# Nanobody designs against a Transposase IS200-like domain-containing protein

The target is a Transposase IS200-like domain-containing protein from Pseudomonadota.

Target sequence, possibly a single domain: MTNYRDNRVPGGTFFFTVRLLDRDSTLLTDHFSAFGEAMRQARVRKPFHVDAWVVLPDHAHAIWTLPPGDHDCASRWRAVKIAFSKALHKACLPGGAKAKGDAGTGDGTIWERHYRDYRVGDDEEYSSLIDYVHSNPMRHGFCQHPAEWPWSSLHRFVAAGFTPPARPLAPPPWMRPANQPTRKIRRQTTF

Starting nanobody, numbered sequentially along the chain: QVQLVETGGGLVQPGGSLRLSCAASGFSLSPAGMGWARQVPGKGLEWVSYIALLGSTDYQSSVKGRFTISRDNAKSTVYLQMNSLKPEDTAVYYCARVQFRFTDSGTTLRLDYWGQGTQVTVSS

Predicted structure:
């Protein structure tokens, strides 16, 4: 049995997915340092514990534990999204160039407006969601082993002696897929 | 727009060496596994080599020990050093982005490729 909750801070624990609008984007991994700084700034302004996380090219998953009496996930994610977008704009990176005019931007933002959240109910679900987070790059086909993915809290867990998941975990039943796929049709060959 | 451009092919004698290069644009090389496949005359496309994001490698058994894959993420470039070339290595070589699929029977490699490839001909 994996006991991921031994060091859990009291308060509500939530699982999140945040997504970029462009499903072919690599901005989150390309600019991981800017995303990490956005997270750091948000935690300084409005504290929360980051239990587990993974950053994919176009989306991220996270498990947060908020302080007692605090359940404001929305303002925290808004702060992270704004700080990341500003960092890209300040550095004249692809997201920042879109902010200079509406001719090439469409809607003026890079983020899907809503985040998806779920309140974690018990220790078994918490452990399963941590394994889902860490195995997610395998589920998306980016790697054969989760330790091959550098933008993950997995490495901290392995250093602490936890065994990583050997195969990708299926999403829980409450995590329903979007109605419309956003992936491009691509030329492929299987071996 | 994703682009992969293969270069470095040519005509060599058996026992010779070539180094293939693949320049990527339109996506970050950094988050992806990369690989090489080849179109052998009279056969379908076959996998040659794979390199993971952090540098671990794998090779088709027929090229292991002779071919070396490497990557330079800063330059968005993948390389294939081919030594001790044989006539059966004659093919068009394609650079590809790798996607792993997990099935009941094991893990399979899916390759996404976009380039024209580069011709390698090994002949006396």
């Amino acid at each position: 049995m994996t006991n991921y909750r031994d060091n859990r801070v009291p308060g509500g624990t939530f699982f999140f997915t945040v997504r970029l609008l462009d499903r072919d984007s690599t901005l989150l991994t390309d600019h991981f340092s800017a995303f990490g700084e956005a997270m750091r700034q948000a935690r300084v302004r409005k504290p929360f514990h980051v239990d587990a996380w993974v950053v994919l090219p176009d989306h991220a998953h996270a498990i947060w534990t908020l302080p007692p009496g605090d359940h404001d996930c929305a303002s925290r994610w808004r702060a992270v999204k704004i700080a990341f977008s500003k960092a890209l704009h300040k550095a004249c990176l692809p997201g920042g160039a879109k902010a200079k005019g509406d001719a090439g931007t469409g809607d003026g933002t890079i983020w899907e407006r809503h985040y998806r959240d779920y309140r974690v109910g018990d220790d078994e679900e918490y452990s399963s969601l941590i394994d889902y987070v860490h195995s997610n790059p395998m589920r998306h086909g980016f790697c054969q082993h989760p330790a091959e993915w550098p933008w993950s809290s997995l490495h901290r867990f392995v250093a602490a002696g936890f065994t990583p998941p050997a195969r990708p975990l299926a999403p829980p039943p409450w995590m329903r897929p979007a109605n419309q796929p956003t992936r491009k049709i691509r030329r492929q060959t299987t071996f | 727009q994703v682009q992969l451009v293969e270069t470095g092919g040519g005509l060599v004698q058996p026992g010779g060496s070539l180094r293939l290069s693949c320049a990527a644009s339109g996506f970050s090389l950094s988050p992806a596994g990369m690989g090489w496949a080849r179109q052998v005359p009279g056969k379908g496309l076959e996998w040659v080599s794979y390199i993971a994001l952090l540098g671990s490698t794998d090779y088709q058994s027929s090229v292991k020990g002779r071919f070396t894959i490497s990557r330079d993420n800063a330059k968005s470039t993948v390389y294939l050093q081919m030594n001790s070339l044989k006539p059966e290595d004659t093919a068009v070589y394609y650079c590809a982005r790798v996607q792993f699929r997990f099935t009941d029977s094991g893990t399979t490699l899916r390759l996404d490729y976009w380039g024209q490839g580069t011709q390698v001909t090994v002949s006396s």

All structures and binding effects here are computed rather than measured, and reflect how a structure prediction model judges the interface.

## CDR1 and CDR3

What does P31I/F102Y do, when the binder's P31 in CDR1 rests on target P57, W149 and W151, and its F102 in CDR3 on target M138, Q144, R167 and P168?

It is predicted to weaken binding greatly, so the starting design remains the baseline. The model cannot place this variant reliably. Losing proline's rigidity or adding a hydroxyl near nonpolar residues could each be responsible.

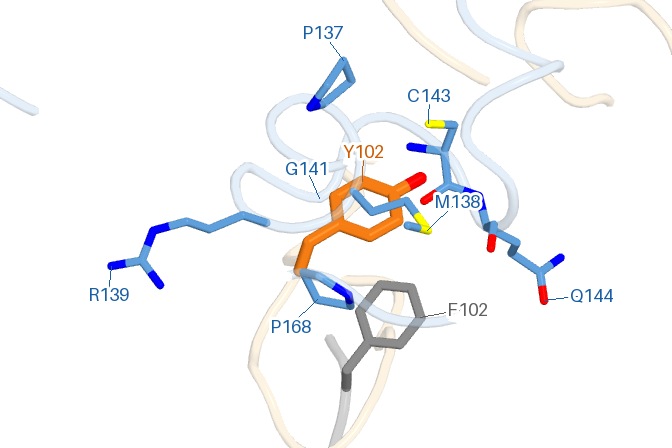
F102Y overlaid on the baseline pose, with the old side chain gray, the new one orange and target residues, including M138, Q144 and P168, blue. Dashes in these pictures mark polar contacts in a single prediction; a bond that most other predictions lack is treated as absent in the text.

How does G33K/L109T fare, given that binder G33 grazes target F142 and binder L109 shares a backbone hydrogen bond with target F191?

The design underperforms badly in silico and has no dependable pose. A long, charged lysine may fit poorly beside an aromatic ring, though its effect cannot be separated from the threonine's.

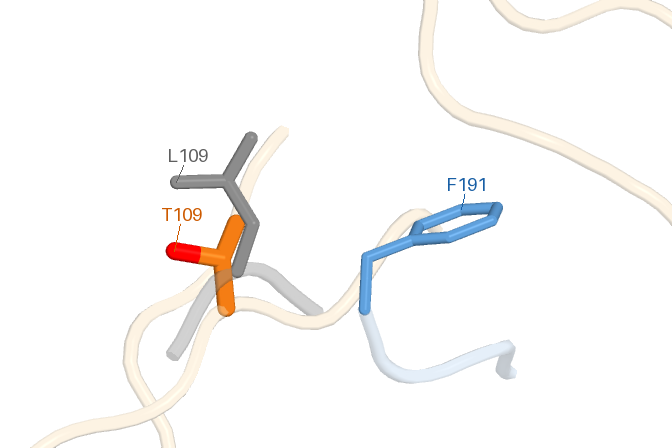
L109T overlaid on the baseline pose, beside target F191.

What about T108V/L111V in CDR3, where T108 brushes target T190 and F191, and L111 pairs its backbone with target T189 while leaning on F191?

Predicted binding is much weaker. The binder's position becomes uncertain, leaving no contacts to explain why two modest mutations cost so much.

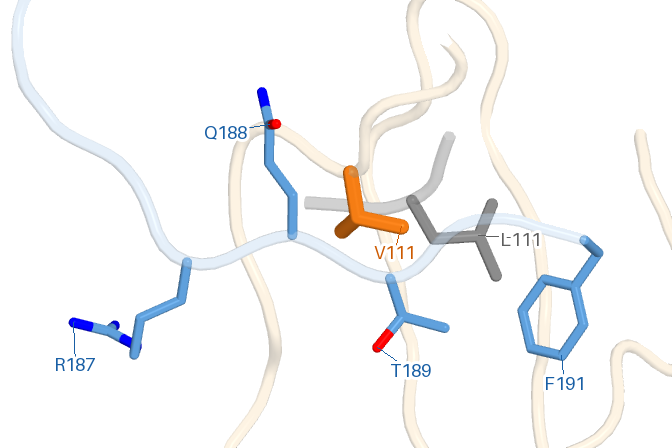
L111V overlaid on the baseline pose, near target R187, Q188, T189 and F191.

What happens with Q99R, at a CDR3 glutamine that lies against target G141?

It is predicted to strengthen binding and becomes the baseline. R99 keeps the G141 contact and also reaches target F142, probably because its longer side chain can lie along the aromatic ring.

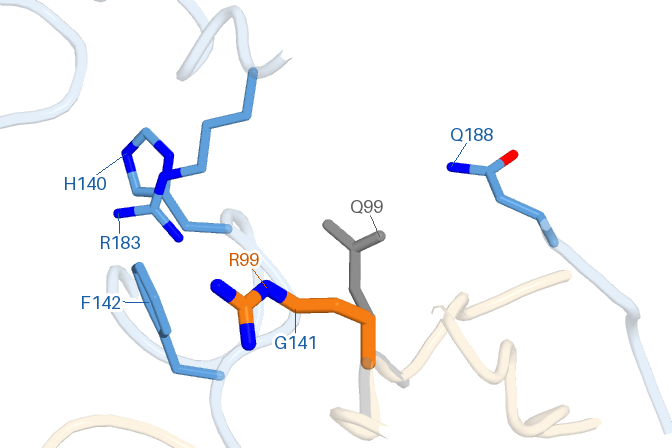
Q99R with target H140, G141 and F142.

## CDR2 and CDR3 around target residues 138 to 151

How does L54R/L109Y compare, with CDR2's L54 sitting on target E148 and P150, and CDR3's L109 bonded through its backbone to target F191?

It underperforms the baseline in silico and is dropped. Both positions keep their contacts, R54 adds a hydrogen bond to the backbone of target A147, and binder F100 gains packing on target F142. These additions do not explain the loss, and they show that more contacts need not mean a better design.

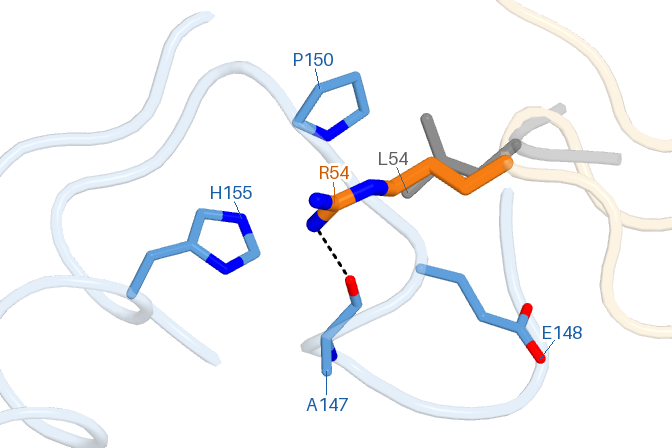
L54R with target A147, E148 and P150.

What follows from F102L alone, replacing the binder ring that meets target M138, Q144 and P168?

The mutation is predicted to weaken binding, and no reliable pose emerges. Leucine is still hydrophobic, which suggests that this site prefers the size or flat shape of phenylalanine.

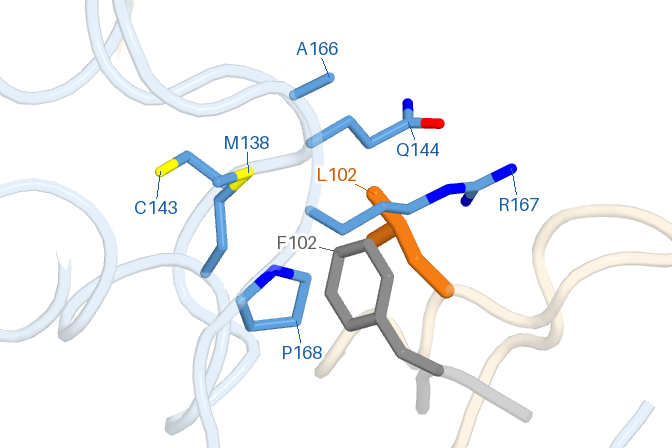
F102L with target M138, Q144, R167 and P168.

What does L53V/S56R do in CDR2, where L53 nestles against target W149, P150 and W151, and S56 has no consistent partner?

This design outperforms the baseline by a wide margin in silico, and both mutations carry forward. V53 touches the same residues as leucine, while R56 forms a hydrogen bond to target Q144 and a salt bridge with target E148. Elsewhere, binder P31 gains target T26, binder F100 gains target F142, and binder R97 nears the like charge of target R186. Either the new polar contacts or a better fit of valine could account for the gain.

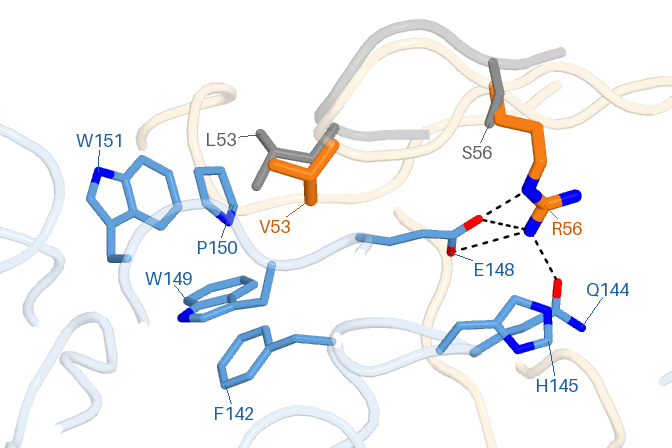
L53V/S56R with target Q144, E148, W149, P150 and W151.

What if R56S restores the binder's serine, removing the arginine that bonds to target Q144 and E148?

Predicted binding is essentially unchanged, and the baseline keeps R56. S56 only skims E148, so the salt bridge appears to add little, and L53V probably supplies most of the preceding gain. The contacts do not show why, but the shorter valine may sit more comfortably against the target's tryptophans.

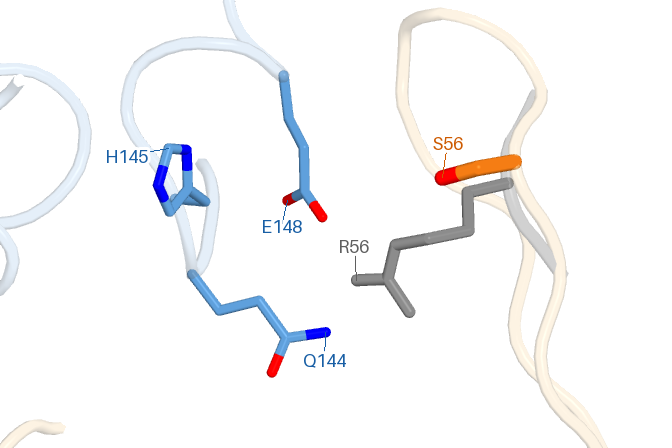
R56S with target Q144, H145 and E148.

How does L54Y/V98K turn out, when binder L54 covers target E148 and P150, and binder V98 lightly meets target G141?

Binding is predicted to weaken sharply, and the model finds no convincing placement. Tyrosine may be too bulky, or lysine may disturb the base of CDR3.

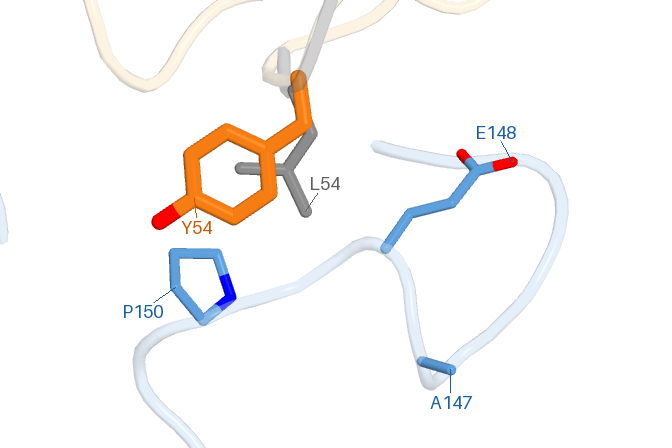
L54Y with target A147, E148 and P150.

And F100I/F102M? Binder F100 shares a backbone hydrogen bond with target G141 and spans G141 through Q144, while binder F102 contacts target M138, Q144 and P168.

The pair underperforms heavily in silico, without a trustworthy pose. Both replacements are hydrophobic but lack rings, so aromatic shape likely matters at one or both positions.

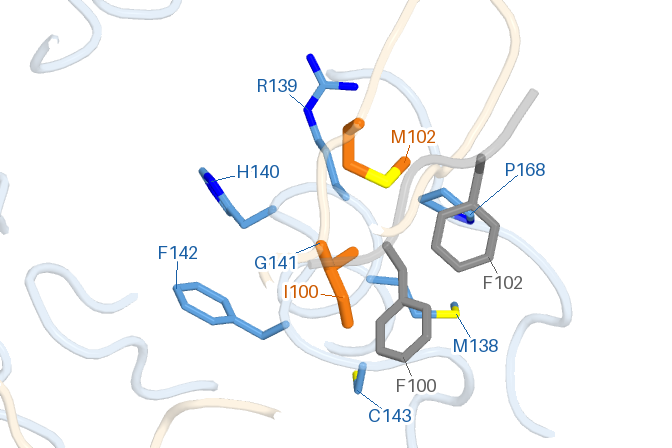
F100I/F102M overlaid on the baseline pose, near target M138, G141, F142, C143 and P168.

## The target's C-terminal strand and the surface around F142

What comes of D104S/L111G, where binder D104 has no regular partner and binder L111 holds target T189 by the backbone and F191 by the side chain?

The design performs about equally in silico and is not carried forward. S104 just reaches target R167, and G111 makes no lasting contact. Binder R56 gains packing on target E148, while binder L45 and F100 lose theirs on target T189 and F142, respectively. Binder R97 also leaves target R186, which may offset those losses by easing repulsion. At least alongside D104S, the leucine seems dispensable.

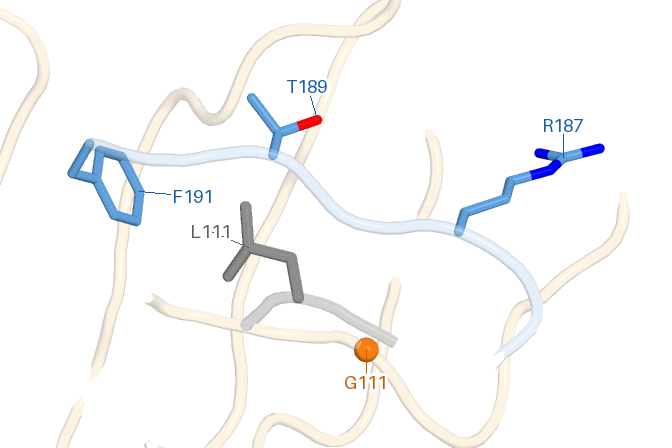
L111G with target R187, T189 and F191.

What is the effect of G33P/R56I, with binder G33 now making no stable contact and binder R56 bonded to target Q144 and E148?

Together they are predicted to strengthen binding, and both join the baseline. P33 rests on target F142, I56 lies against E148, and binder Y50 now hydrogen bonds to Q144. Binder R97 and R110 no longer sit near the positive charge of target R186, although binder D112 loses its packing there. A compact proline may fill space beside F142 that lysine cannot use, but neither mutation is tested alone.

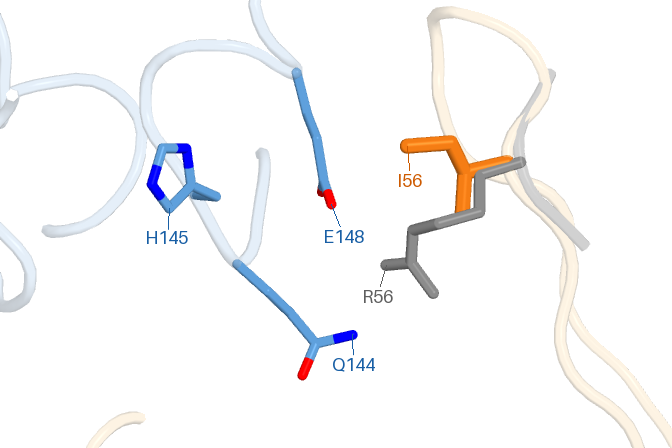
R56I with target Q144, H145 and E148.

## The CDR contacts near target M138 and W151

Where does R99Q/F102Y land, given that binder R99 lies on target G141 and F142, and binder F102 on target M138, Q144 and P168?

It underperforms the baseline in silico. Q99 only grazes G141, while Y102 keeps M138 and P168 and hydrogen bonds to the backbone of target C143 and Q144. Binder T108 gains target F191, and binder T103 loses its hydrogen bond to target R167. Reduced packing at position 99 and the added hydroxyl are both plausible causes.

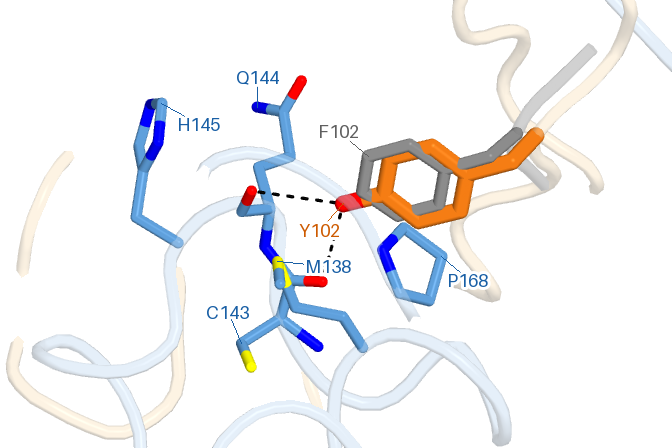
F102Y with target M138, C143, Q144, H145 and P168.

What about V53Q/V98D, where binder V53 sits against target W149, P150 and W151, and binder V98 has a glancing contact with target G141?

A large loss of binding is predicted, and the pose is unresolved. A polar amide probably suits the tryptophan patch poorly, though a charge at position 98 could also be to blame.

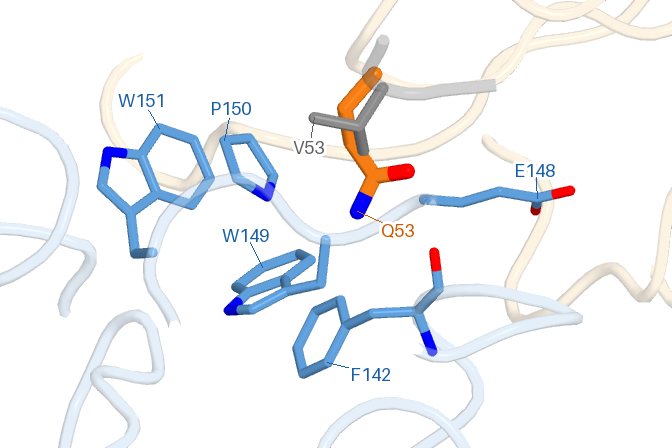
V53Q overlaid on the baseline pose, near target W149, P150 and W151.

How does F102Y behave by itself, at the binder ring touching target M138, Q144 and P168?

It underperforms by a large margin in silico. Y102 again keeps M138 and P168 and bonds to the backbone of target C143 and Q144, and binder T108 gains target F191. The new bonds may not repay the cost of stripping water from the hydroxyl or shifting the ring. Tyrosine alone could thus explain the R99Q/F102Y result, though the contacts do not reveal why that pair loses less.

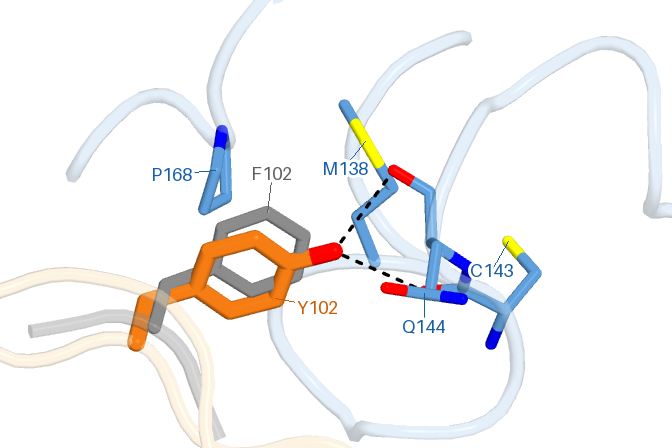
F102Y with target M138, C143, Q144 and P168.

What does P31K/L111I do, when binder P31 is tucked among target T26, P57, W149 and W151, and binder L111 meets target T189 and F191?

It is predicted to weaken binding severely, and the binder cannot be placed with confidence. Lysine in a largely nonpolar pocket is a likely cause, since position 111 tolerates glycine in another design. However, isoleucine branches near the backbone, as does the valine in T108V/L111V, and that shape may carry its own cost.

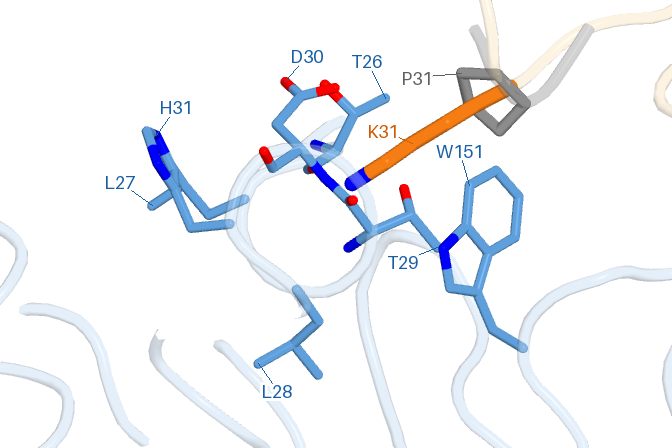
P31K overlaid on the baseline pose, near target T26, D30 and W151.

## The whole interface

The best design of the series carries G33P/L53V/S56I/Q99R and far outperforms the start in silico, with a confidently modelled interface.

Its sequence: QVQLVETGGGLVQPGGSLRLSCAASGFSLSPAPMGWARQVPGKGLEWVSYIAVLGITDYQSSVKGRFTISRDNAKSTVYLQMNSLKPEDTAVYYCARVRFRFTDSGTTLRLDYWGQGTQVTVSS

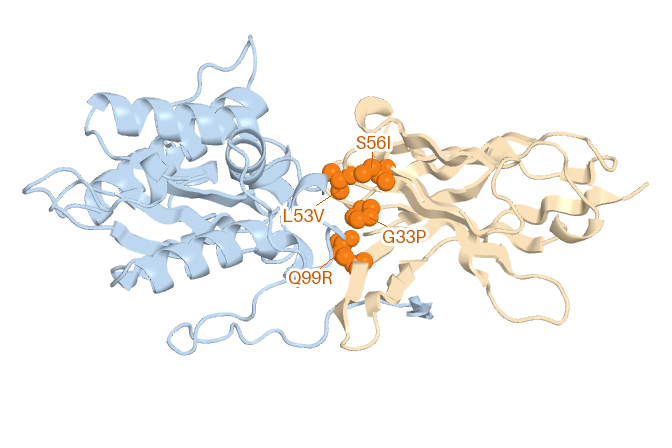
The whole final complex, with the target pale blue, the binder pale orange and the side chains that differ from the start as orange spheres.

The predictions favor a binder with compact, nonpolar side chains around target W149, P150 and W151: proline at 31, valine rather than leucine at 53, and leucine at 54. Along the target's G141 to Q144 loop, they favor binder R99 and F100, with P33 beside target F142, although P33 is supported only together with I56. The clearest preference is for phenylalanine at binder position 102, against target M138 and P168, where both leucine and tyrosine fall short.

The target's C-terminal strand is held largely by backbone hydrogen bonds from binder L109, L111 and Y113, with framework W47 against target F191, and side chain needs there are less clear. Binder position 56 is permissive, with serine, arginine and isoleucine all appearing in well-ranked designs.

The predictions disfavor charges at binder positions 31, 33 and 98, glutamine at 53, and arginine or tyrosine at 54, though each of these warnings rests on paired mutations. Overall, they favor a close fit on this target over additional hydrogen bonds or salt bridges.